The target is the transcriptional regulator MntR from Pirellulaceae: MRKPSTRSSPTKNQHESVRKDHAIETAQDYVEAIDDLIAEKGECRLVEIARRFAVSHVTANRTVARLKRDGFVQSEPYGPISLTASGRRMAIESRRRHEIVLRFLKTLGVREETAVLDAEGMEHHVSEETLQAMERYVQRETETAEETNSSGKNPVAVNTKPRRRG

The starting design is a 76-residue minibinder: SLIELIEIVARAIRYLAKKGSKSFKYAKILLKAAARQINKQSGLENPKEVKKKNKKLEKRYRKAKKKFKKKKKKKR

Structure prediction before any mutation:
């Protein structure tokens, strides 16, 4: 659909849109991994990125260089890699999407290990509107389960899982 | 509710169909997960309405998949 800005042919416009989507997905995966590596090990080095994605150092370096140009990561030459403010926002958003899809799949009875893998693959391909619907569904299913238990027990939980007010 | 679940999955399938063939595997994942829940709980809710909406969901998925395959042939 990206036809308006350049008036390119439909075939070329479609290919450019697919490349943009892939680049964004790669960026999201990388910033999330960089954030994880810093949390796990105190710093993030290129070799750990290459290992985590099962790619060559050359491939990882090209991707990191692109992320530097795009403003998501920063580093000195051969130094540790960190996130810019934009990169951190992107990592936070990627985690949010992952968590919503993961909880939805688990609510539908998908085993934890499978749900993690499916959520990772799916999180880039779900619209914000659908994510919000998934989140509301999970919330309502949780509230319904609590209402069933509460009618028999009436717990007074302090900030662990208050139902509610009313 | 199962009606709400079916509507979420229908919305997701429509969106994924717009994004391309790579996205259809995720539509299938969602459909399978939803079908499992529907089968588990269908007797606990209005079964006629659930069955009717689930048939419409499956029909929508097949229509989207067929339309996408036609788009690929026409393009090439």
């Amino acid at each position: 659909m990206r036809k308006p800005s350049t008036r390119s042919s439909p075939t070329k416009n479609q290919h450019e849109s697919v490349r943009k989507d892939h680049a964004i997905e790669t960026a999201q995966d990388y910033v999330e991994a960089i954030d994880d590596l810093i949390a796990e090990k105190g710093e993030c080095r290129l070799v750990e990125i290459a290992r985590r994605f099962a790619v060559s150092h050359v491939t990882a370096n090209r991707t990191v260089a692109r992320l530097k140009r795009d403003g998501f990561v920063q580093s000195e030459p051969y130094g540790p890699i960190s996130l810019t403010a934009s990169g951190r926002r992107m990592a936070i958003e990627s985690r949010r999407r992952h968590e919503i899809v993961l909880r939805f799949l688990k609510t539908l009875g998908v085993r934890e290990e499978t749900a993690v893998l499916d959520a990772e693959g799916m999180e880039h391909h779900v619209s914000e509107e659908t994510l919000q619907a998934m989140e509301r569904y999970v919330q309502r299913e949780t509230e319904t389960a609590e209402e069933t238990n509460s009618s028999g027990k009436n717990p007074v939980a302090v900030n662990t899982k208050p139902r509610r007010r009313g | 509710s199962l009606i709400e679940l079916i509507e979420i999955v229908a919305r997701a399938i429509r969106y994924l169909a717009k994004k391309g063939s790579k996205s259809f595997k995720y539509a299938k994942i969602l459909l399978k997960a939803a079908a499992r829940q529907i089968n588990k709980q269908s007797g606990l809710e209005n079964p006629k309405e659930v069955k009717k909406k689930n048939k419409k969901l499956e029909k929508r998925y097949r229509k989207a998949k067929k339309k996408f395959k036609k788009k690929k042939k026409k393009k090439r």

The site is a largely helical surface of the target, with a hydrophobic patch formed by Phe104, Leu108, Met122, Ala133 and Tyr137, and a loop running from His125 to Ser127. The binder meets it with helices 1 and 2. All structures and binding effects described here are computed, and none has been measured.

Each variant is compared with the parent sequence, meaning the best design up to that point.

## Y26N

If Y26N is made in helix 2, would you expect a stronger or a weaker binder? Far weaker, by prediction. The binder's Tyr26 lies against the target's Gly121, Met122 and His125 and hydrogen-bonds to the Gly121 backbone. With asparagine, no reliable complex emerges. A short amide can form hydrogen bonds, but probably lacks the reach and surface to replace the ring.

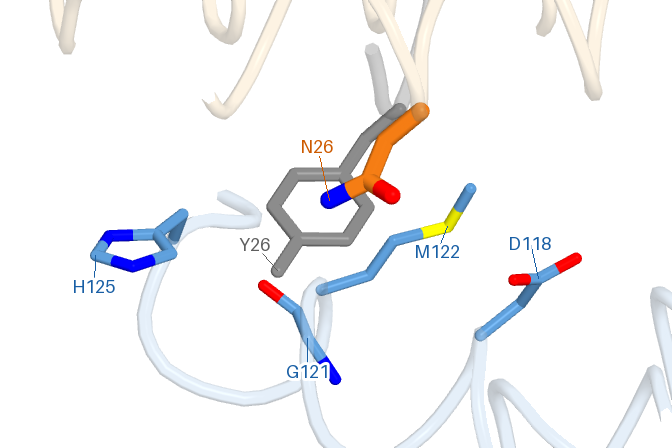
Y26N beside the target's Gly121, Met122 and His125, with the old side chain gray, the new one orange and target residues blue. Only one of the repeated predictions is pictured each time, with dashes for its possible hydrogen bonds; the description keeps to bonds found in a majority of the models.

## R11P and Y15N

Should you expect R11P and Y15N, both in helix 1, to leave binding intact or change it? They change it, much for the worse in the prediction. The binder's Arg11 only grazes the target's Glu129 and Thr130, while its Tyr15 covers the target loop from His125 to Ser127. The variant has no dependable placement. Proline may disrupt the helix and asparagine gives up an aromatic surface, so either could be responsible.

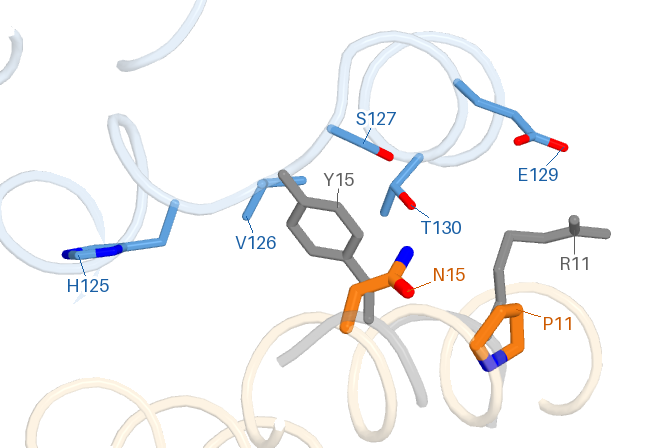
R11P and Y15N near the target's His125, Val126, Ser127, Glu129 and Thr130.

## L30K

Does L30K weaken or strengthen the association with the target? It sharply weakens the predicted association. Leu30, in the binder's helix 2, rests on the target's Met122, and with lysine the binder finds no convincing position. The likely cost is that of burying a charge in hydrophobic surroundings.

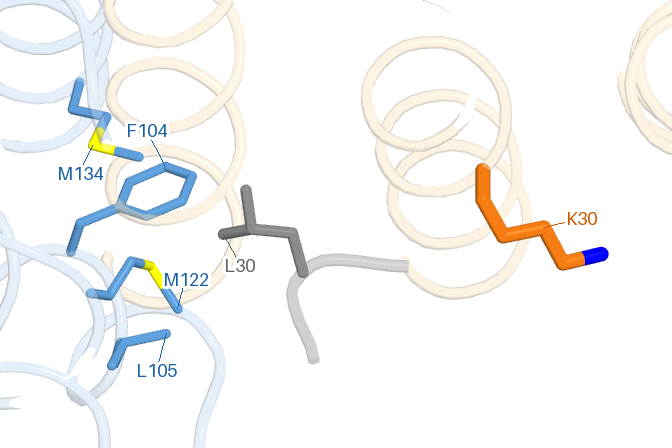
L30K, laid onto the parent's pose, near the target's Phe104, Leu105, Met122 and Met134.

## Y26S and L30Y

With Y26S and L30Y together, is the binder stronger or weaker? It is predicted to be much weaker. Both binder positions touch the target's Met122 in the parent sequence, and the variant's docking is uncertain. Serine probably leaves a gap where the ring was, while tyrosine may crowd the space that leucine filled. The two effects cannot be separated.

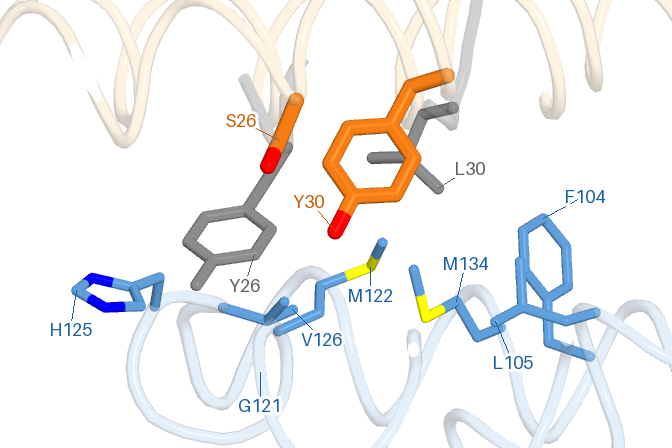
Y26S and L30Y, laid onto the parent's pose, near the target's Phe104, Gly121, Met122 and His125.

## R11L

Will R11L leave binding as it is, or change it? It changes predicted binding for the better. Where the binder's arginine only brushes the target's Glu129 and Thr130, leucine settles against Glu129. An acidic neighbor might seem to call for arginine, but the two form no salt bridge here. Leucine plausibly suits the nonpolar stem of the glutamate side chain. R11L is carried forward.

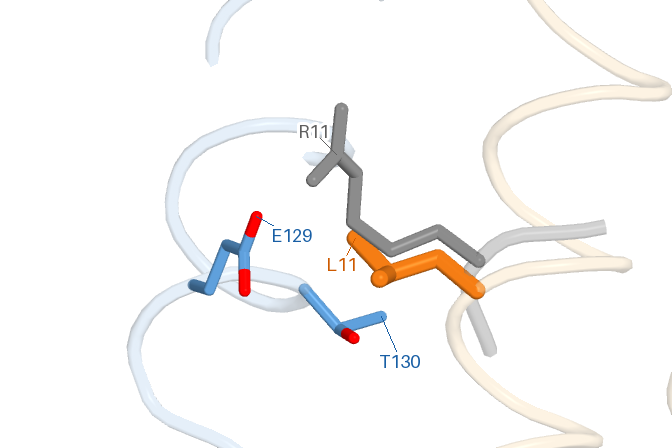
R11L beside the target's Glu129 and Thr130.

## Y26W

Does Y26W loosen or tighten the binder's hold on the target? It greatly loosens the modelled hold. Yet tryptophan, like tyrosine, lies against the target's Gly121, Met122 and His125 and hydrogen-bonds to the Gly121 backbone. The contacts do not explain the loss, and the parent sequence keeps its tyrosine.

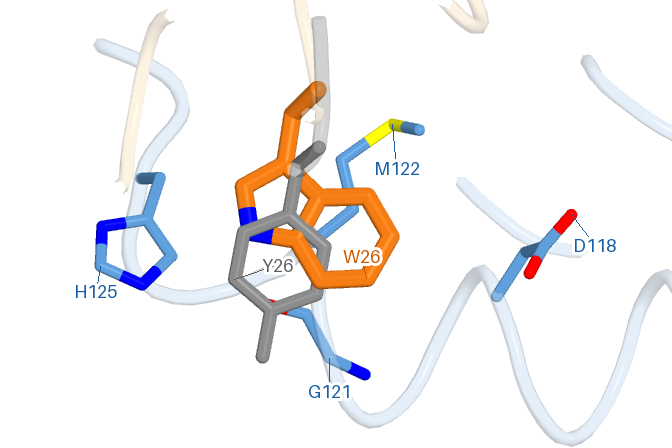
Y26W among the target's Asp118, Gly121, Met122 and His125.

## L11Y and L30M

If L11Y and L30M are made, would you call the result stronger or weaker? Far weaker, as computed. The binder's Leu11 meets the target's Glu129 and its Leu30 meets the target's Met122, but the variant cannot be placed with confidence. Tyrosine is bulkier than leucine, and methionine is unbranched and more flexible. Either change in shape could spoil the fit.

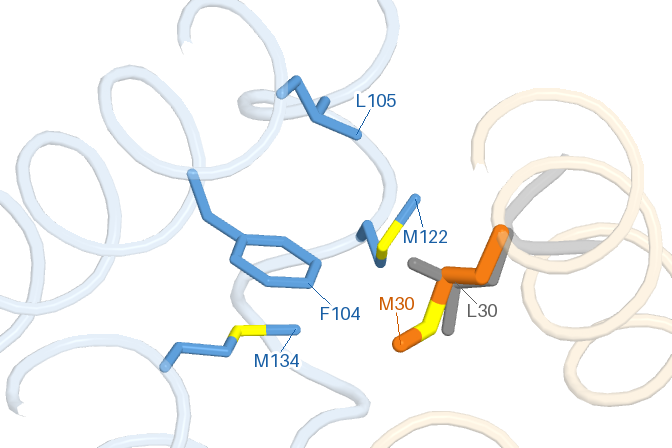
L30M, laid onto the parent's pose, near the target's Phe104, Leu105, Met122 and Met134.

## L16H and Y26L

Should binding stay the same or shift with L16H and Y26L? It is predicted to shift steeply downward. The binder's Leu16, in helix 1, and its Tyr26 both touch the target's His125, and no trustworthy complex remains once they are replaced. One replacement adds polarity and the other removes a ring and its hydrogen bond, so both may disturb the packing around that histidine.

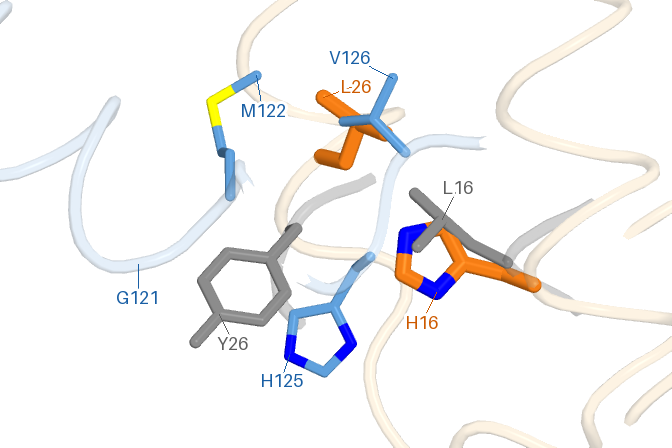
L16H and Y26L near the target's Gly121, Met122, His125 and Val126.

## E45I

Does E45I weaken or strengthen the association? The computed association is far weaker. Glu45 sits in a binder loop with no lasting contact to the target, yet the isoleucine variant has no well-defined binding position. Nothing at the interface accounts for this.

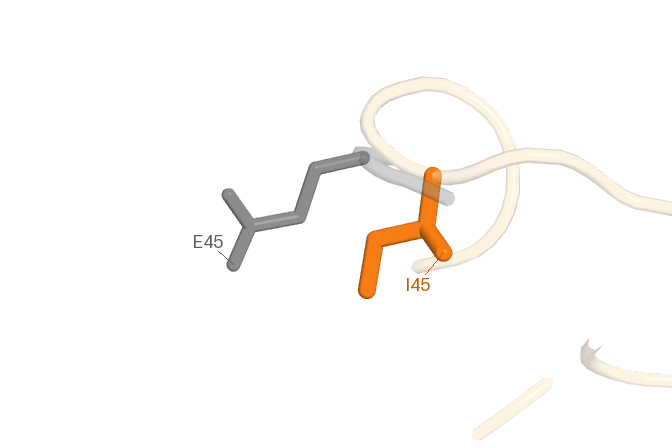
E45I, laid onto the parent's pose, with no target residue close enough to draw.

## Y26H and A33L

Would Y26H with A33L make a stronger or a weaker binder? A much weaker one, the prediction says. In the parent sequence, the binder's Tyr26 bonds to the target's Gly121 backbone, and its Ala33, farther along helix 2, sits against the target's Leu108. The variant yields no credible arrangement. Histidine may be too short to stand in for tyrosine, or leucine too large for alanine's space.

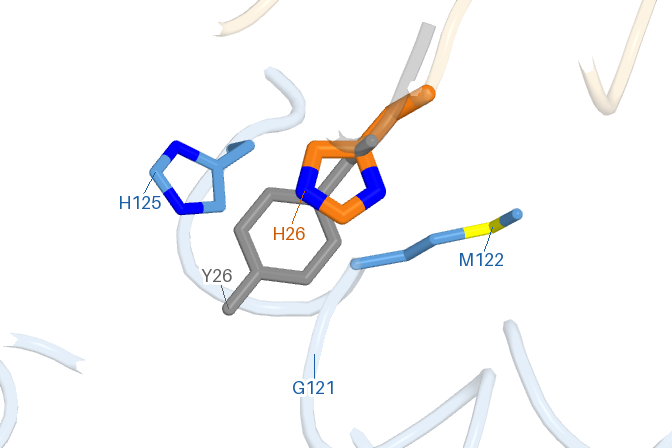
Y26H beside the target's Gly121, Met122 and His125.

## K22R and Q37H

Do K22R and Q37H, both in helix 2, leave binding intact or alter it? They alter it, and the predicted change is for the better. The binder's Lys22 has no regular partner, whereas arginine forms a salt bridge with the target's Glu25. The binder's His37 leans on the target's Leu108, as glutamine did.

Elsewhere, the binder's Lys19 gains a hydrogen bond to the target's His124 backbone, and its Ile8 loses touch with the target's Met134. The new salt bridge is an attractive explanation, but neither replacement is tested alone. Both enter the parent sequence.

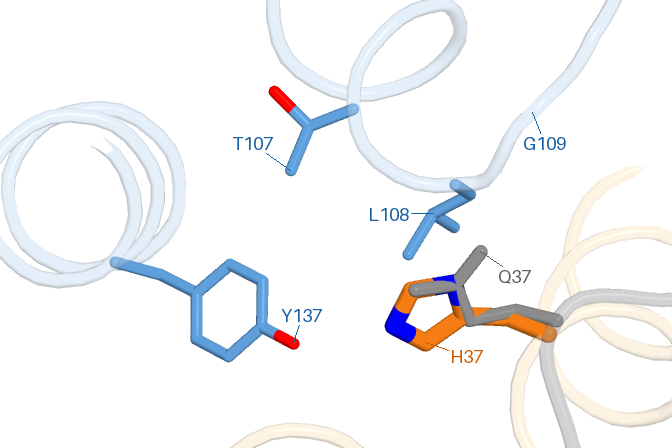
Q37H near the target's Thr107, Leu108, Gly109 and Tyr137.

## I8A and A34S

Does the variant with I8A and A34S hold the target more loosely or more tightly? More loosely, in the model. Ile8, in the binder's helix 1, touches the target's Phe104, Ala133 and Tyr137, and alanine no longer reaches Tyr137. Binder position 34 only skims the target's Leu108 with either side chain.

The binder's Glu4 also stops resting on Tyr137, and its Lys19 loses the bond to the target's His124. New contacts, including a hydrogen bond from the binder's Tyr15 to the target's Glu129, do not compensate. Lost hydrophobic bulk at position 8 is the likelier cause, though A34S may contribute.

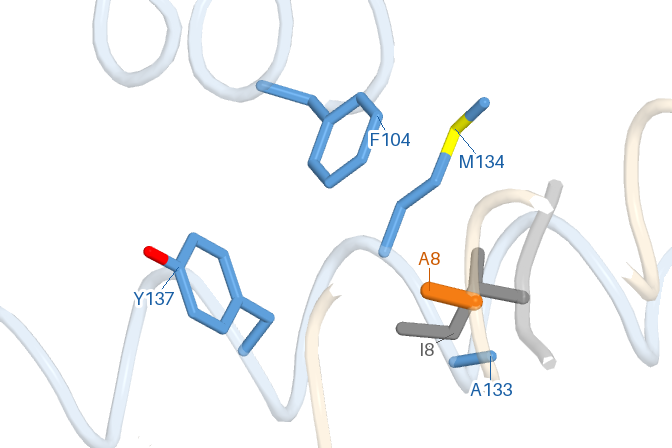
I8A facing the target's Phe104, Ala133, Met134 and Tyr137.

## Y26L

If Y26L is made alone, is the result stronger or weaker? It is computed to be far weaker. Leucine still touches the target's Gly121 and Met122, but loses His125 and the backbone hydrogen bond. The binder's Lys19 and Ser23 also lose their hydrogen bonds to the target's His124 and His125, respectively. Hydrophobicity alone seems insufficient here, and a ring may help organize the neighboring contacts.

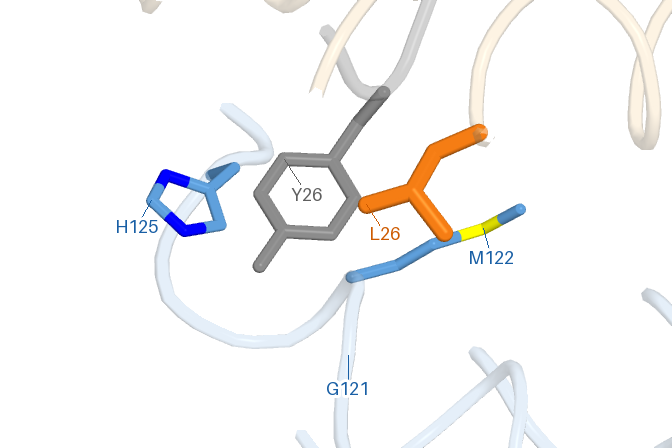
Y26L beside the target's Gly121, Met122 and His125.

## L16M and Y26W

Should you expect L16M with Y26W to preserve binding or change it? The pair changes it, improving predicted binding. The binder's Met16 only lightly touches the target's Met122, His125 and Val126, where leucine sat firmly on His125. Its Trp26 lacks tyrosine's hydrogen bond but spreads across the target's Asp118, Gly121, Met122 and His125. The binder's Ile8 regains the target's Met134, and its Leu30 reaches the target's Phe104.

Y26W alone fared badly, so its value appears to depend on context. Flexible methionine may make room for the larger ring, although K22R and Q37H have also arrived since then. L16M and Y26W are both kept.

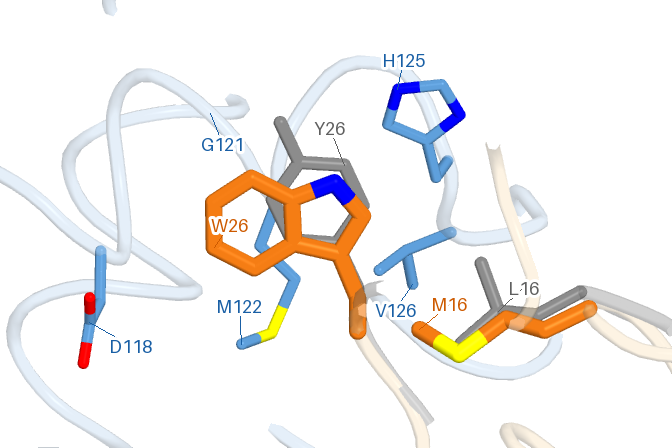
L16M and Y26W around the target's Asp118, Gly121, Met122, His125 and Val126.

## E45I and K72L

Do E45I and K72L weaken or strengthen the association? They do neither, as far as the prediction shows. Both positions lie in binder loops and make no sustained target contact before or after. The binder's Lys75 picks up the target's Gln14, while its Ile29 slips off the target's Asp118 and Met122. The earlier penalty for E45I does not recur, for no evident reason. The parent sequence stays.

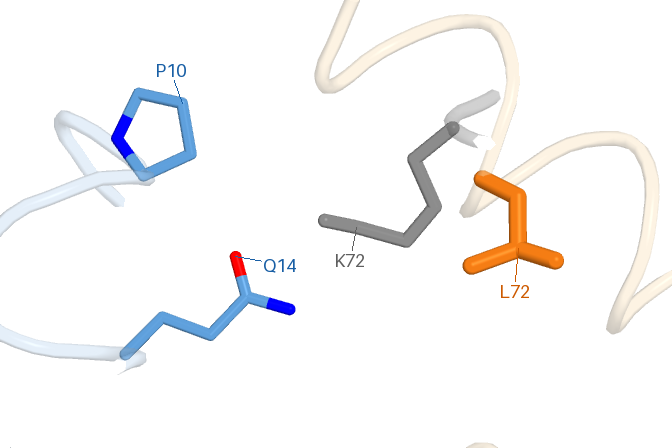
K72L near the target's Pro10 and Gln14.

## I8V

Would you call the I8V variant stronger or weaker? Neither; its predicted binding is comparable. Valine keeps the target's Phe104, Ala133 and Met134 but misses Tyr137. The binder's Lys19 trades its bond to the target's His124 for a salt bridge with the target's Asp21, and its Ile29 again loses contact. A branched hydrophobic side chain may be enough at position 8, even without reaching Tyr137. With no gain, Ile8 remains.

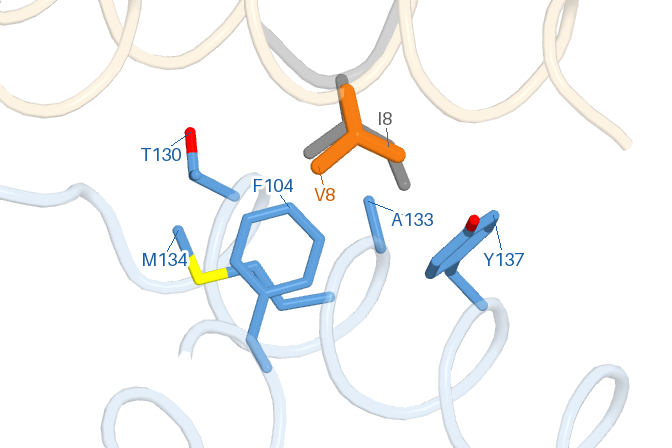
I8V facing the target's Phe104, Thr130, Ala133, Met134 and Tyr137.

## I29T and K75A

Will I29T and K75A leave binding intact or change it? They leave predicted binding about intact. Threonine, in the binder's helix 2, meets the target's Asp118 and Met122 just as isoleucine does, perhaps because it branches in the same way. In the binder's tail, Lys75 has no steady partner, and alanine merely brushes the target's Pro10, Thr11 and Gln14. Neither replacement is kept.

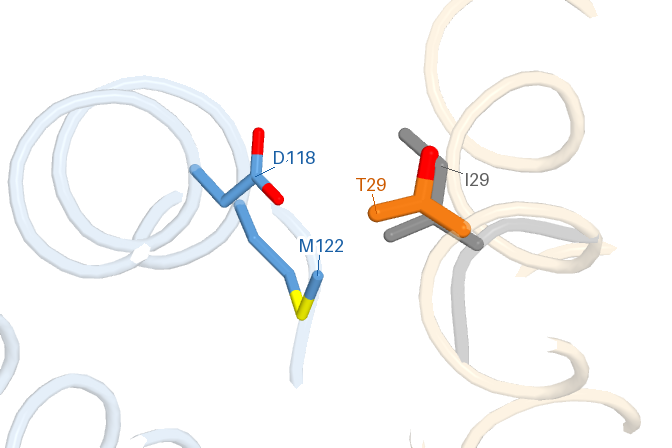
I29T beside the target's Asp118 and Met122.

## R14K

Does R14K weaken or strengthen the association? It does neither in the model. Position 14, in the binder's helix 1, makes no consistent target contact as arginine or lysine, and the positive charge is conserved. The parent sequence is unchanged.

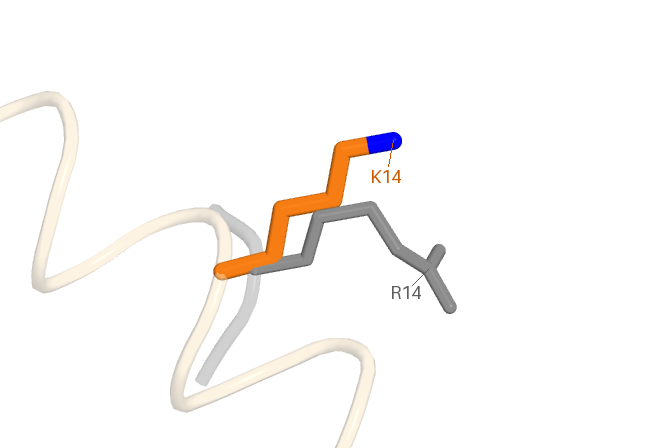
R14K, with no target residue close enough to draw.

## The resulting design

The best design carries R11L, L16M, K22R, Y26W and Q37H. It is predicted to bind far better than the start, with a confidently modelled interface.

Its sequence is: SLIELIEIVALAIRYMAKKGSRSFKWAKILLKAAARHINKQSGLENPKEVKKKNKKLEKRYRKAKKKFKKKKKKKR

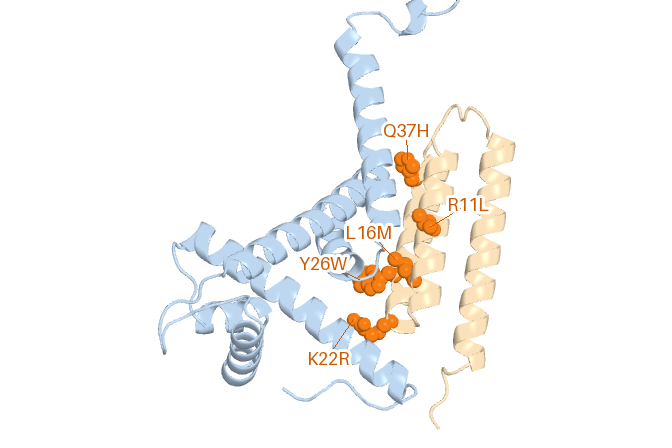
The whole final complex, with the target pale blue, the binder pale orange and side chains that differ from the start as orange spheres.

## What this target wants

The predictions favor a hydrophobic center. The binder's Leu5, Ile8 and Leu30 gather around the target's Phe104, with Ile8 and Leu30 also reaching its Met134. Position 8 accepts isoleucine or valine, while position 30 does best as leucine among the residues tried.

Around the target's His125, they favor large aromatic side chains: the binder's Tyr15, and at position 26 either tyrosine or tryptophan, the latter seen to help only alongside Met16, Arg22 and His37. At binder position 11, leucine is preferred to arginine against the target's Glu129.

Polar contacts complete the favored interface. The binder's Glu4 and Arg22 form salt bridges with the target's Arg140 and Glu25, and its Lys19 and Ser23 hydrogen-bond to the target's His124 and His125. The binder's His37 rests on the target's Leu108, while positions 14, 29, 72 and 75 tolerate the replacements tried.

The predictions argue against small or nonaromatic side chains at binder position 26 and a positive charge at position 30. Less certainly, because these came in pairs, they disfavor alanine at 8, proline or tyrosine at 11, and giving up the ring at 15.